Side-chain changes in a minibinder against a Nomurabacteria cytochrome

The target is a protein annotated as a cytochrome from Candidatus Nomurabacteria, possibly just one domain of it. Its site spans several helices, neighboring strands and loops, and faces an 84-residue minibinder.

Target sequence: MRKTLTIGVMGPGANATEQEILLAEKVGKIIARKGHYVLTGGSNTGVMNAALKGAKSYDSKTGTIAILSHNGEIEKTSPYADVCIPTGMGEGRNYMNIRSCDIIIFCCNNLYKSAGTFSEFAFTIKHRKPVIFLHQKDDPNNKFRKIWEQLLTSICEEDQHEDQIIADNIQDLDKYLDIIIEKISNIHT

Starting binder: GKRLILPLGKAGYIDVLLDPDGQVKSFKVVFDKKERTTTKLTEKQKNVIRAAMKIVEEAYEKGTVSKENYEKHKKAYDEVFKNN

Predicted starting complex, target first:
């Protein structure tokens, strides 16, 4: 029996670009198609909203999870979250986002637009989470591919992790996600 | 109803009680504070995070990042290093 995983999609809220939003919707749809939960911080904007929307657009039965920084105010909360956990922890929620997921997907072109996404990046590194860094090569100011490459180089020198991958497009993300899911499912089956 | 358990690694878990519609009836966050504070950054991990923060600092110096956003980043950066 295959275990349902919790897969987090991290990226900016209010400062997300249209491209990041569209990409996050596709990521959410892919996760739902594979039969896994989509988790975000649950804001009603940006990547956090788009990933949940994408999951629900595929199948209304797909489980979506929001770990909210606030106390559950409807006007701040994505309408696409099935399970809303209103922690009220503010920025402390970002740690929960990372530790609660089996796999993390970053859907952002830079880390300076959102301190929350930066925090989640740092916790992902600290706790050695399985991760796909999805980025768009078309952004002329995209410096974060070099950072992702530095992460992978550092990890490979100490630990060989096939589950920490850069995806340059959605098709590669789809394939890499299958690889990581299979690895985790074989350990937990 | 049903339960959803979100493990936080060895640091604890989030225990969520759901009604039949999937709405949250209650939840509980359980922390083992000792496990939360035992994970340390390696020097290589520190260097990656420092490189990321340097990019934020450069964006701030160029005016791409507001002072308020920069200060939030600095706080997030300091928090990750706090237990090292």
């Amino acid at each position: 029996m295959r275990k349902t995983l919790t897969i987090g999609v991290m990226g900016p809220g209010a400062n997300a670009t249209e491209q990041e939003i569209l990409l996050a919707e596709k990521v959410g749809k892919i996760i739902a198609r594979k039969g896994h939960y989509v988790l975000t911080g649950g804001s009603n904007t940006g990547v956090m909203n788009a990933a949940l929307k994408g999951a629900k657009s595929y199948d209304s039965k797909t489980g979506t999870i929001a770990i909210l920084s606030h106390n559950g105010e409807i006007e701040k909360t994505s309408p696409y979250a099935d399970v809303c956990i209103p922690t009220g922890m503010g920025e402390g929620r970002n740690y929960m986002n990372i530790r609660s997921c089996d796999i993390i997907i970053f859907c952002c072109n830079n880390l300076y637009k959102s301190a929350g996404t930066f925090s989640e990046f740092a916790f992902t590194i600290k706790h050695r989470k399985p991760v796909i860094f999805l980025h768009q090569k078309d952004d002329p100011n995209n410096k974060f591919r070099k950072i992702w490459e530095q992460l992978l180089t550092s990890i490979c020198e100490e630990d060989q992790h096939e589950d920490q991958i850069i995806a340059d497009n959605i098709q590669d993300l789809d394939k890499y996600l299958d690889i990581i899911i299979e690895k985790i499912s074989n350990i937990h089956t | 109803g049903k339960r959803l358990i979100l493990p936080l690694g060895k640091a604890g878990y989030i225990d969520v009680l759901l009604d039949p519609d999937g709405q949250v009836k209650s939840f509980k966050v359980v922390f083992d504070k000792k496990e939360r504070t035992t994970t340390k950054l390696t020097e290589k991990q520190k260097n990656v995070i420092r490189a990321a923060m340097k990019i934020v600092e450069e964006a701030y110096e160029k005016g791409t990042v507001s002072k308020e956003n920069y200060e939030k980043h600095k706080k997030a950066y300091d928090e990750v290093f706090k237990n090292n």

All structures and binding effects here come from calculation, not experiment. Each mutant is built from and compared with the best design so far, the incumbent, which is initially the starting binder. Residues belong to the binder unless identified as the target's.

Mutant 1. Q45E changes a helix 2 glutamine that packs against target I125 and hydrogen-bonds to its backbone. Predicted affinity falls sharply. E45 makes no stable contact, and packing by L4, F31 and R36 is also lost. A likely reason is that glutamate, unlike glutamine, cannot donate a hydrogen bond to a backbone carbonyl.

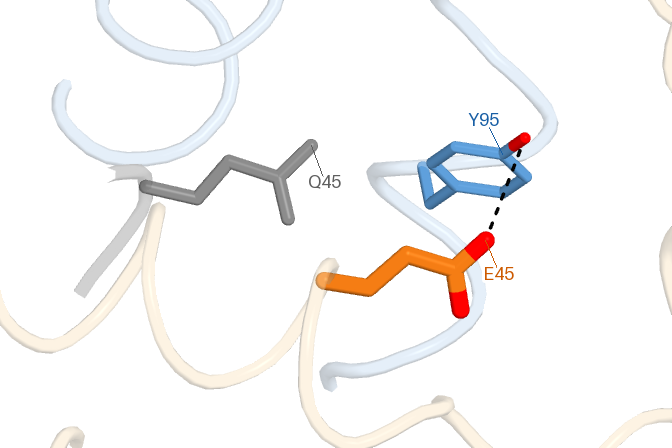
Q45E near target Y95, with the old side chain gray, the new one orange and target residues blue. Each close-up shows one of several predicted models, with close polar atoms joined by dashes; some don't hold up in repeat predictions, and the text doesn't count them.

Mutant 2. I14T and A59L alter a strand 2 isoleucine lying against target I85 and M96, and a helix 2 alanine touching target Y112. The pair is strongly disfavored by the calculation, which finds no reliable binding arrangement. Threonine may weaken a nonpolar patch, or leucine may crowd the tyrosine; the two effects cannot be separated.

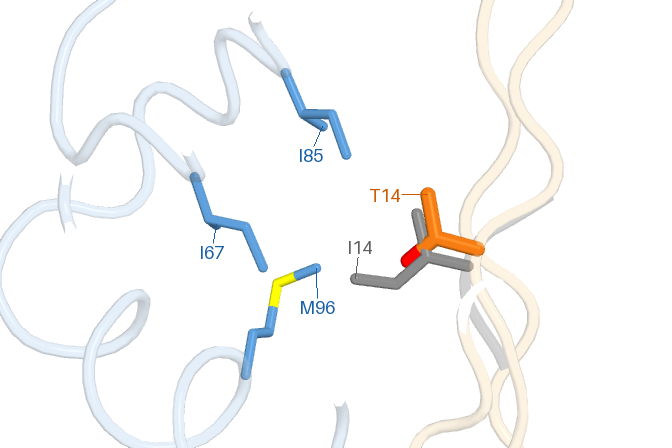
I14T with target I67, I85 and M96.

Mutant 3. A51R, in helix 2, and N84Q, at the C terminus, replace residues that only graze target Q150 and K126, respectively. The combination is predicted to be neutral, so the incumbent stays. R51 packs against target L151, Q84 remains marginal, and the salt bridge from K75 to target E91 disappears. Gain and loss may cancel, or both may be minor.

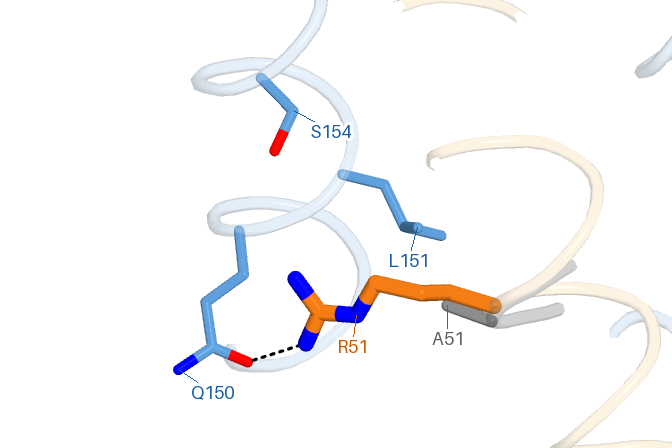
A51R with target Q150, L151 and S154.

Mutant 4. L18F enlarges a strand 2 leucine resting on target V83, while R36L removes a helix 1 arginine lying against target Y95. Together they are expected to hurt badly, and the binder's placement becomes uncertain. The ring may fit poorly beside the valine, or the arginine's reach and charge may be missed.

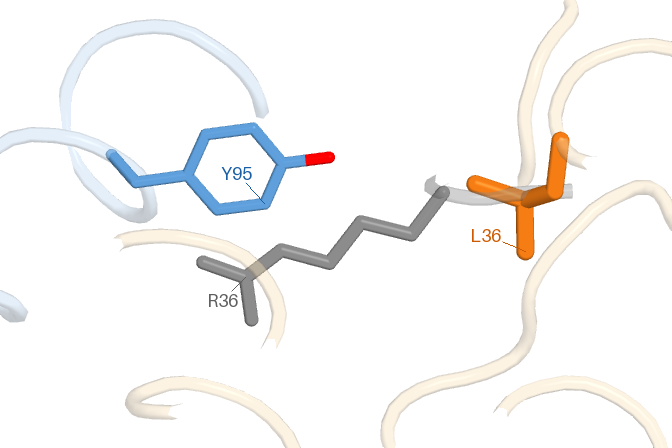
R36L with target Y95.

Mutant 5. A76P changes a helix 3 alanine that packs against target S119. It is predicted to be highly deleterious, with no dependable model of the complex. Proline lacks the backbone NH that helical hydrogen bonding needs, so it probably distorts a helix that carries several contacts.

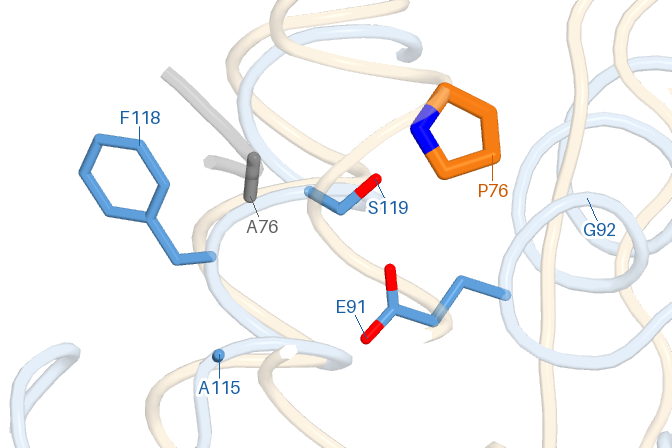
A76P with target A115, F118 and S119.

Mutant 6. V56T puts a hydroxyl in place of a methyl in helix 2, where valine touches target Y112 and F118. Predicted affinity drops steeply. T56 keeps only the tyrosine contact, and losses elsewhere include the hydrogen bond from N69 to the target Y112 backbone. New contacts from G9 and I55 do not compensate. Because threonine and valine have similar shapes, polarity beside the aromatic rings is the likely problem.

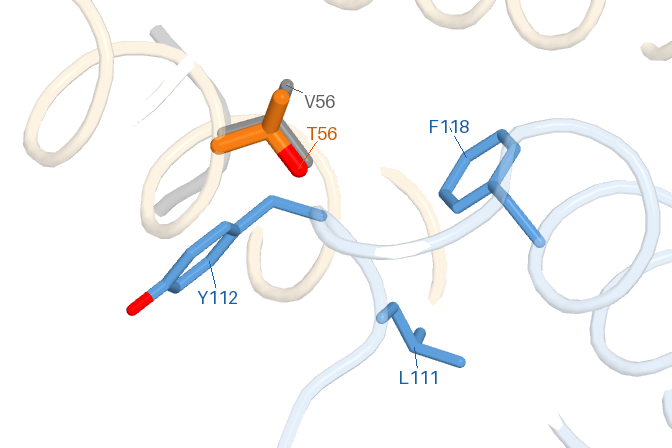
V56T with target L111, Y112 and F118.

Mutant 7. H73V replaces a helix 3 histidine that hydrogen-bonds to the backbone of target L111 and packs against target Y112, S114, A115 and F118. The calculation heavily disfavors it and cannot place the binder with confidence. Valine offers neither a hydrogen-bonding side chain nor a flat ring, and either loss could matter.

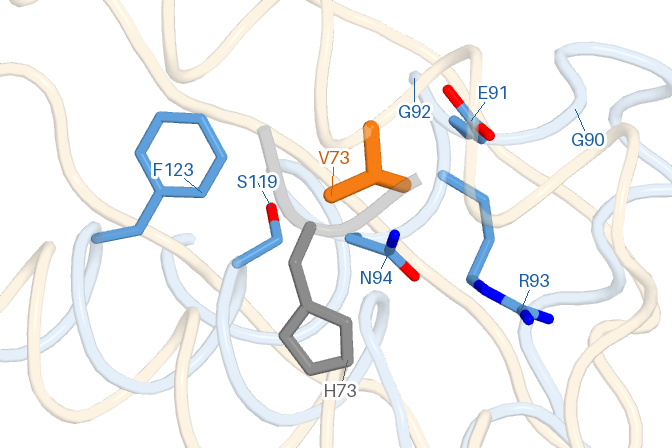
H73V with target E91, G92, S119 and F123.

Mutant 8. V24T changes a loop valine packed against target V83, and E79D shortens a helix 3 glutamate with no stable target contact. The pair is predicted to be beneficial and becomes the incumbent. T24 hydrogen-bonds to the backbone of target C84, while D79 still makes no lasting contact. The hydroxyl plausibly helps because, unlike at position 56, it finds a partner, although neither change is tested alone.

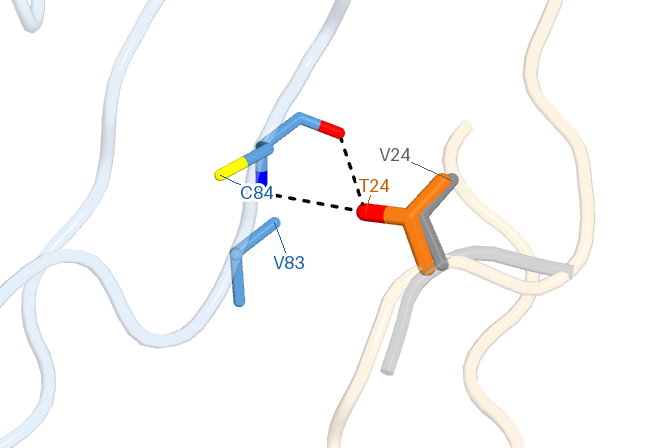
V24T with target V83 and C84.

Mutant 9. R36F returns to the helix 1 arginine, which in this incumbent only brushes target Y95. The change is expected to hurt severely, and no trustworthy arrangement emerges. So slight a contact does not explain the result. Both leucine and phenylalanine here appear in disfavored mutants, suggesting that the position suits a charged, flexible residue.

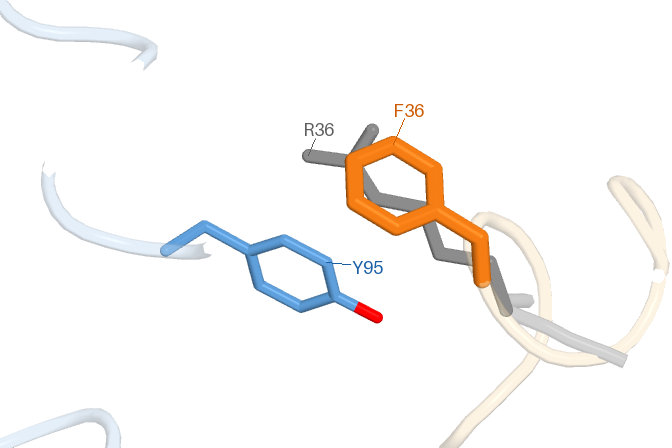
R36F with target Y95.

Mutant 10. M53W replaces a helix 2 methionine that lies against target F118. Predicted affinity falls a long way, and the binder's position is left unresolved. Methionine can bend around a neighboring ring, whereas the large, rigid indole probably cannot fit the same space.

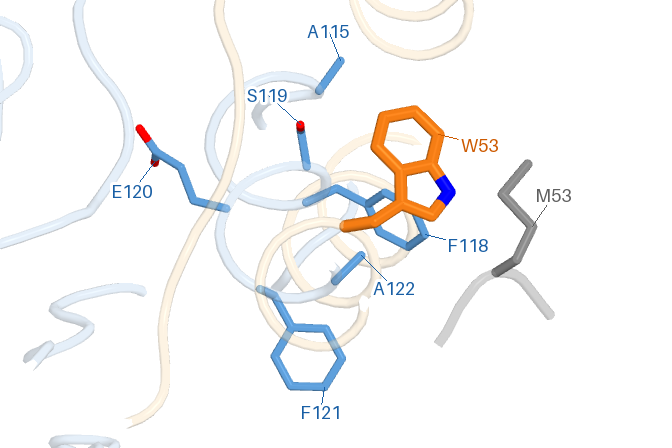
M53W with target F118, F121 and A122.

Mutant 11. I14W enlarges the strand 2 isoleucine that contacts target I85 and M96. The calculation disfavors it, though less severely than the preceding mutant. W14 retains both contacts, adds target I67 and T87, and hydrogen-bonds to target S100. Strand 1 rearranges its contacts: G9 gains backbone hydrogen bonds, L8 loses one, and L4 and L6 lose some packing. The indole may displace its neighbors, so extra contacts need not mean a better fit.

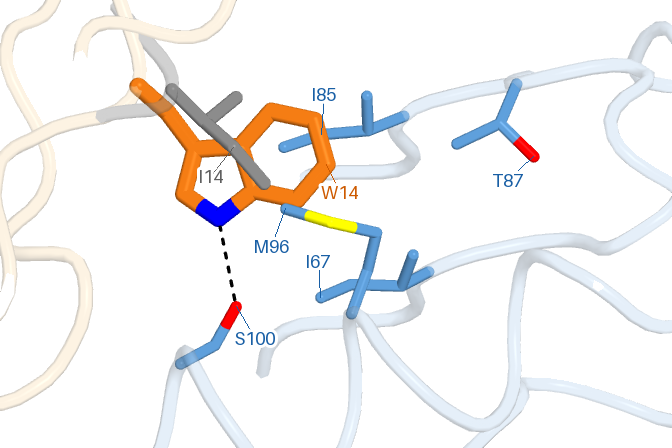
I14W with target I67, I85, T87, M96 and S100.

Mutant 12. P7S changes a strand 1 proline that lightly touches target R99 and S100. It is predicted to be strongly deleterious, leaving no well-defined complex. The contacts hardly account for this. Proline may instead restrain the backbone so that L6 and L8 face the target.

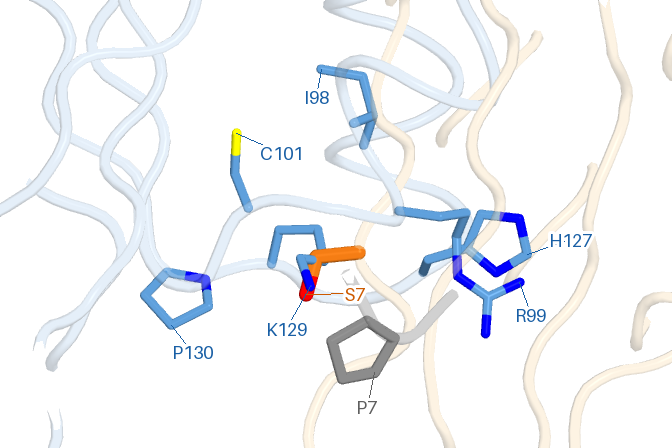
P7S with target R99, C101 and H127.

Mutant 13. L8Y and L18F replace two leucines. L8, in strand 1, packs against target M96, R99 and S100, with a backbone hydrogen bond to that arginine; L18 rests on target V83. A large fall in affinity is predicted, and the binding geometry is uncertain. Either ring could be too bulky. L18F is shared with mutant 4, which makes it suspect, but it is never isolated.

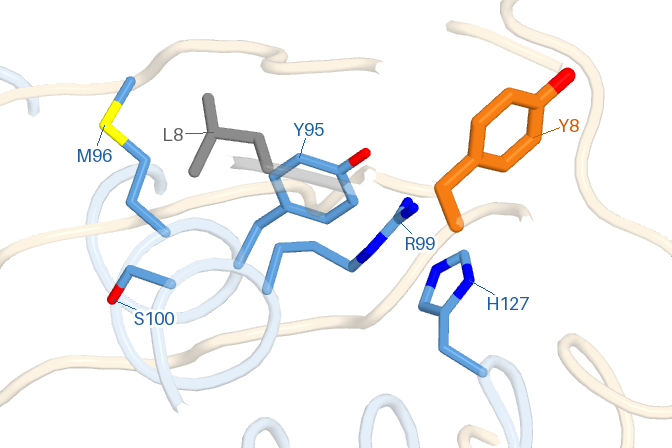
L8Y with target Y95, M96, R99 and S100.

Mutant 14. T37F replaces a helix 1 threonine that has no stable target contact. Predicted affinity rises, and this mutant becomes the incumbent, retaining V24T and E79D. F37 only skims target K126. Elsewhere L4, A11 and V16 gain packing against target Y37, Y95 and V83, respectively, while L6 and I14 each lose a contact and L8 loses its hydrogen bond. The benefit may be indirect, arising from how the binder's strands settle on the target.

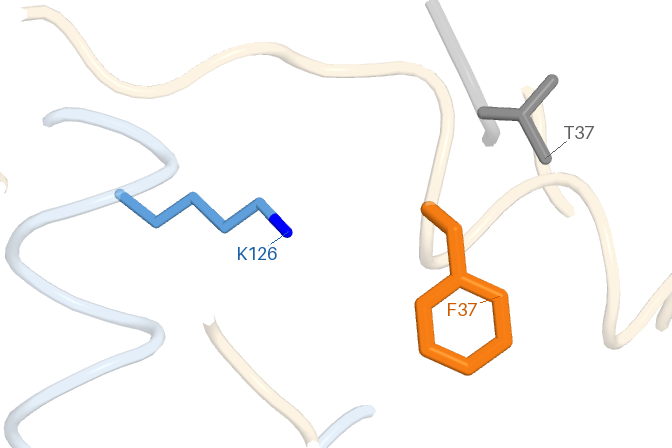
T37F with target K126.

Mutant 15. L6E charges a strand 1 leucine touching target I65, and F31L shrinks a strand 3 phenylalanine packed against target M89, Y95 and M96. The pair is expected to hurt greatly. The binder shifts, neither new residue keeps a stable contact, and L4 and L8 lose packing too. A carboxylate beside isoleucine and the loss of a broad ring are both plausible causes.

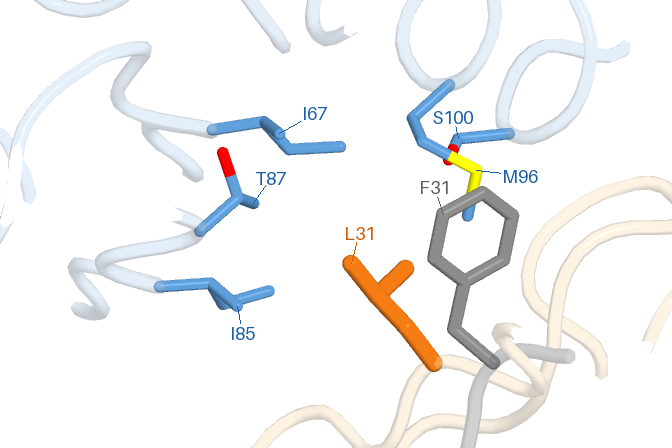
F31L with target I85, T87 and M96.

The best design overall is mutant 14, carrying V24T, T37F and E79D. It is strongly favored over the starting binder by the calculation, and its interface is modelled with confidence.

Final binder: GKRLILPLGKAGYIDVLLDPDGQTKSFKVVFDKKERFTTKLTEKQKNVIRAAMKIVEEAYEKGTVSKENYEKHKKAYDDVFKNN

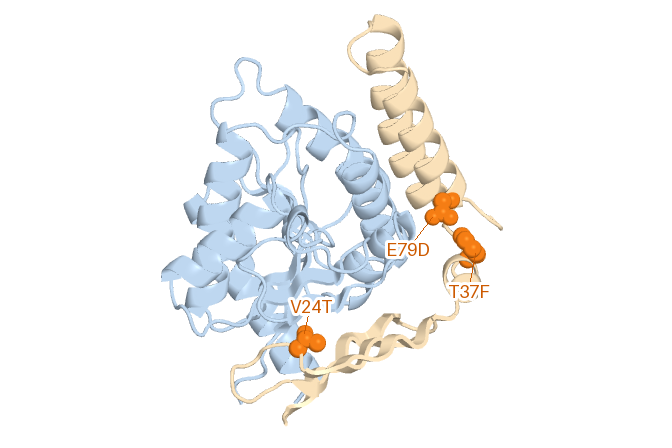
The final complex, with the target pale blue, the binder pale orange and the changed side chains as orange spheres.

The predictions favor a binder that covers two largely nonpolar patches. On one, L4, L6, L8, I14, V16, L18 and F31 meet target I65, V83, I85, Y95 and M96, and the existing aliphatic side chains and F31 ring are the best-supported choices. On the other, V48, I49, A52, M53 and V56 meet target Y112, F118, F121, A122 and I125. Here position 53 appears to need a flexible nonpolar side chain, and position 56 a small nonpolar one.

Polar groups are favored where they can reach the target's backbone, as Q45, H73 and probably T24 do. The calculations also support keeping P7 and R36, despite their light contacts, and phenylalanine at position 37. They argue against tryptophan at 14 or 53, proline at 76, a carboxylate at 45 and a hydroxyl at 56. Less certainly, because those changes come in pairs, they discourage aromatic rings at 8 and 18 and charge at 6.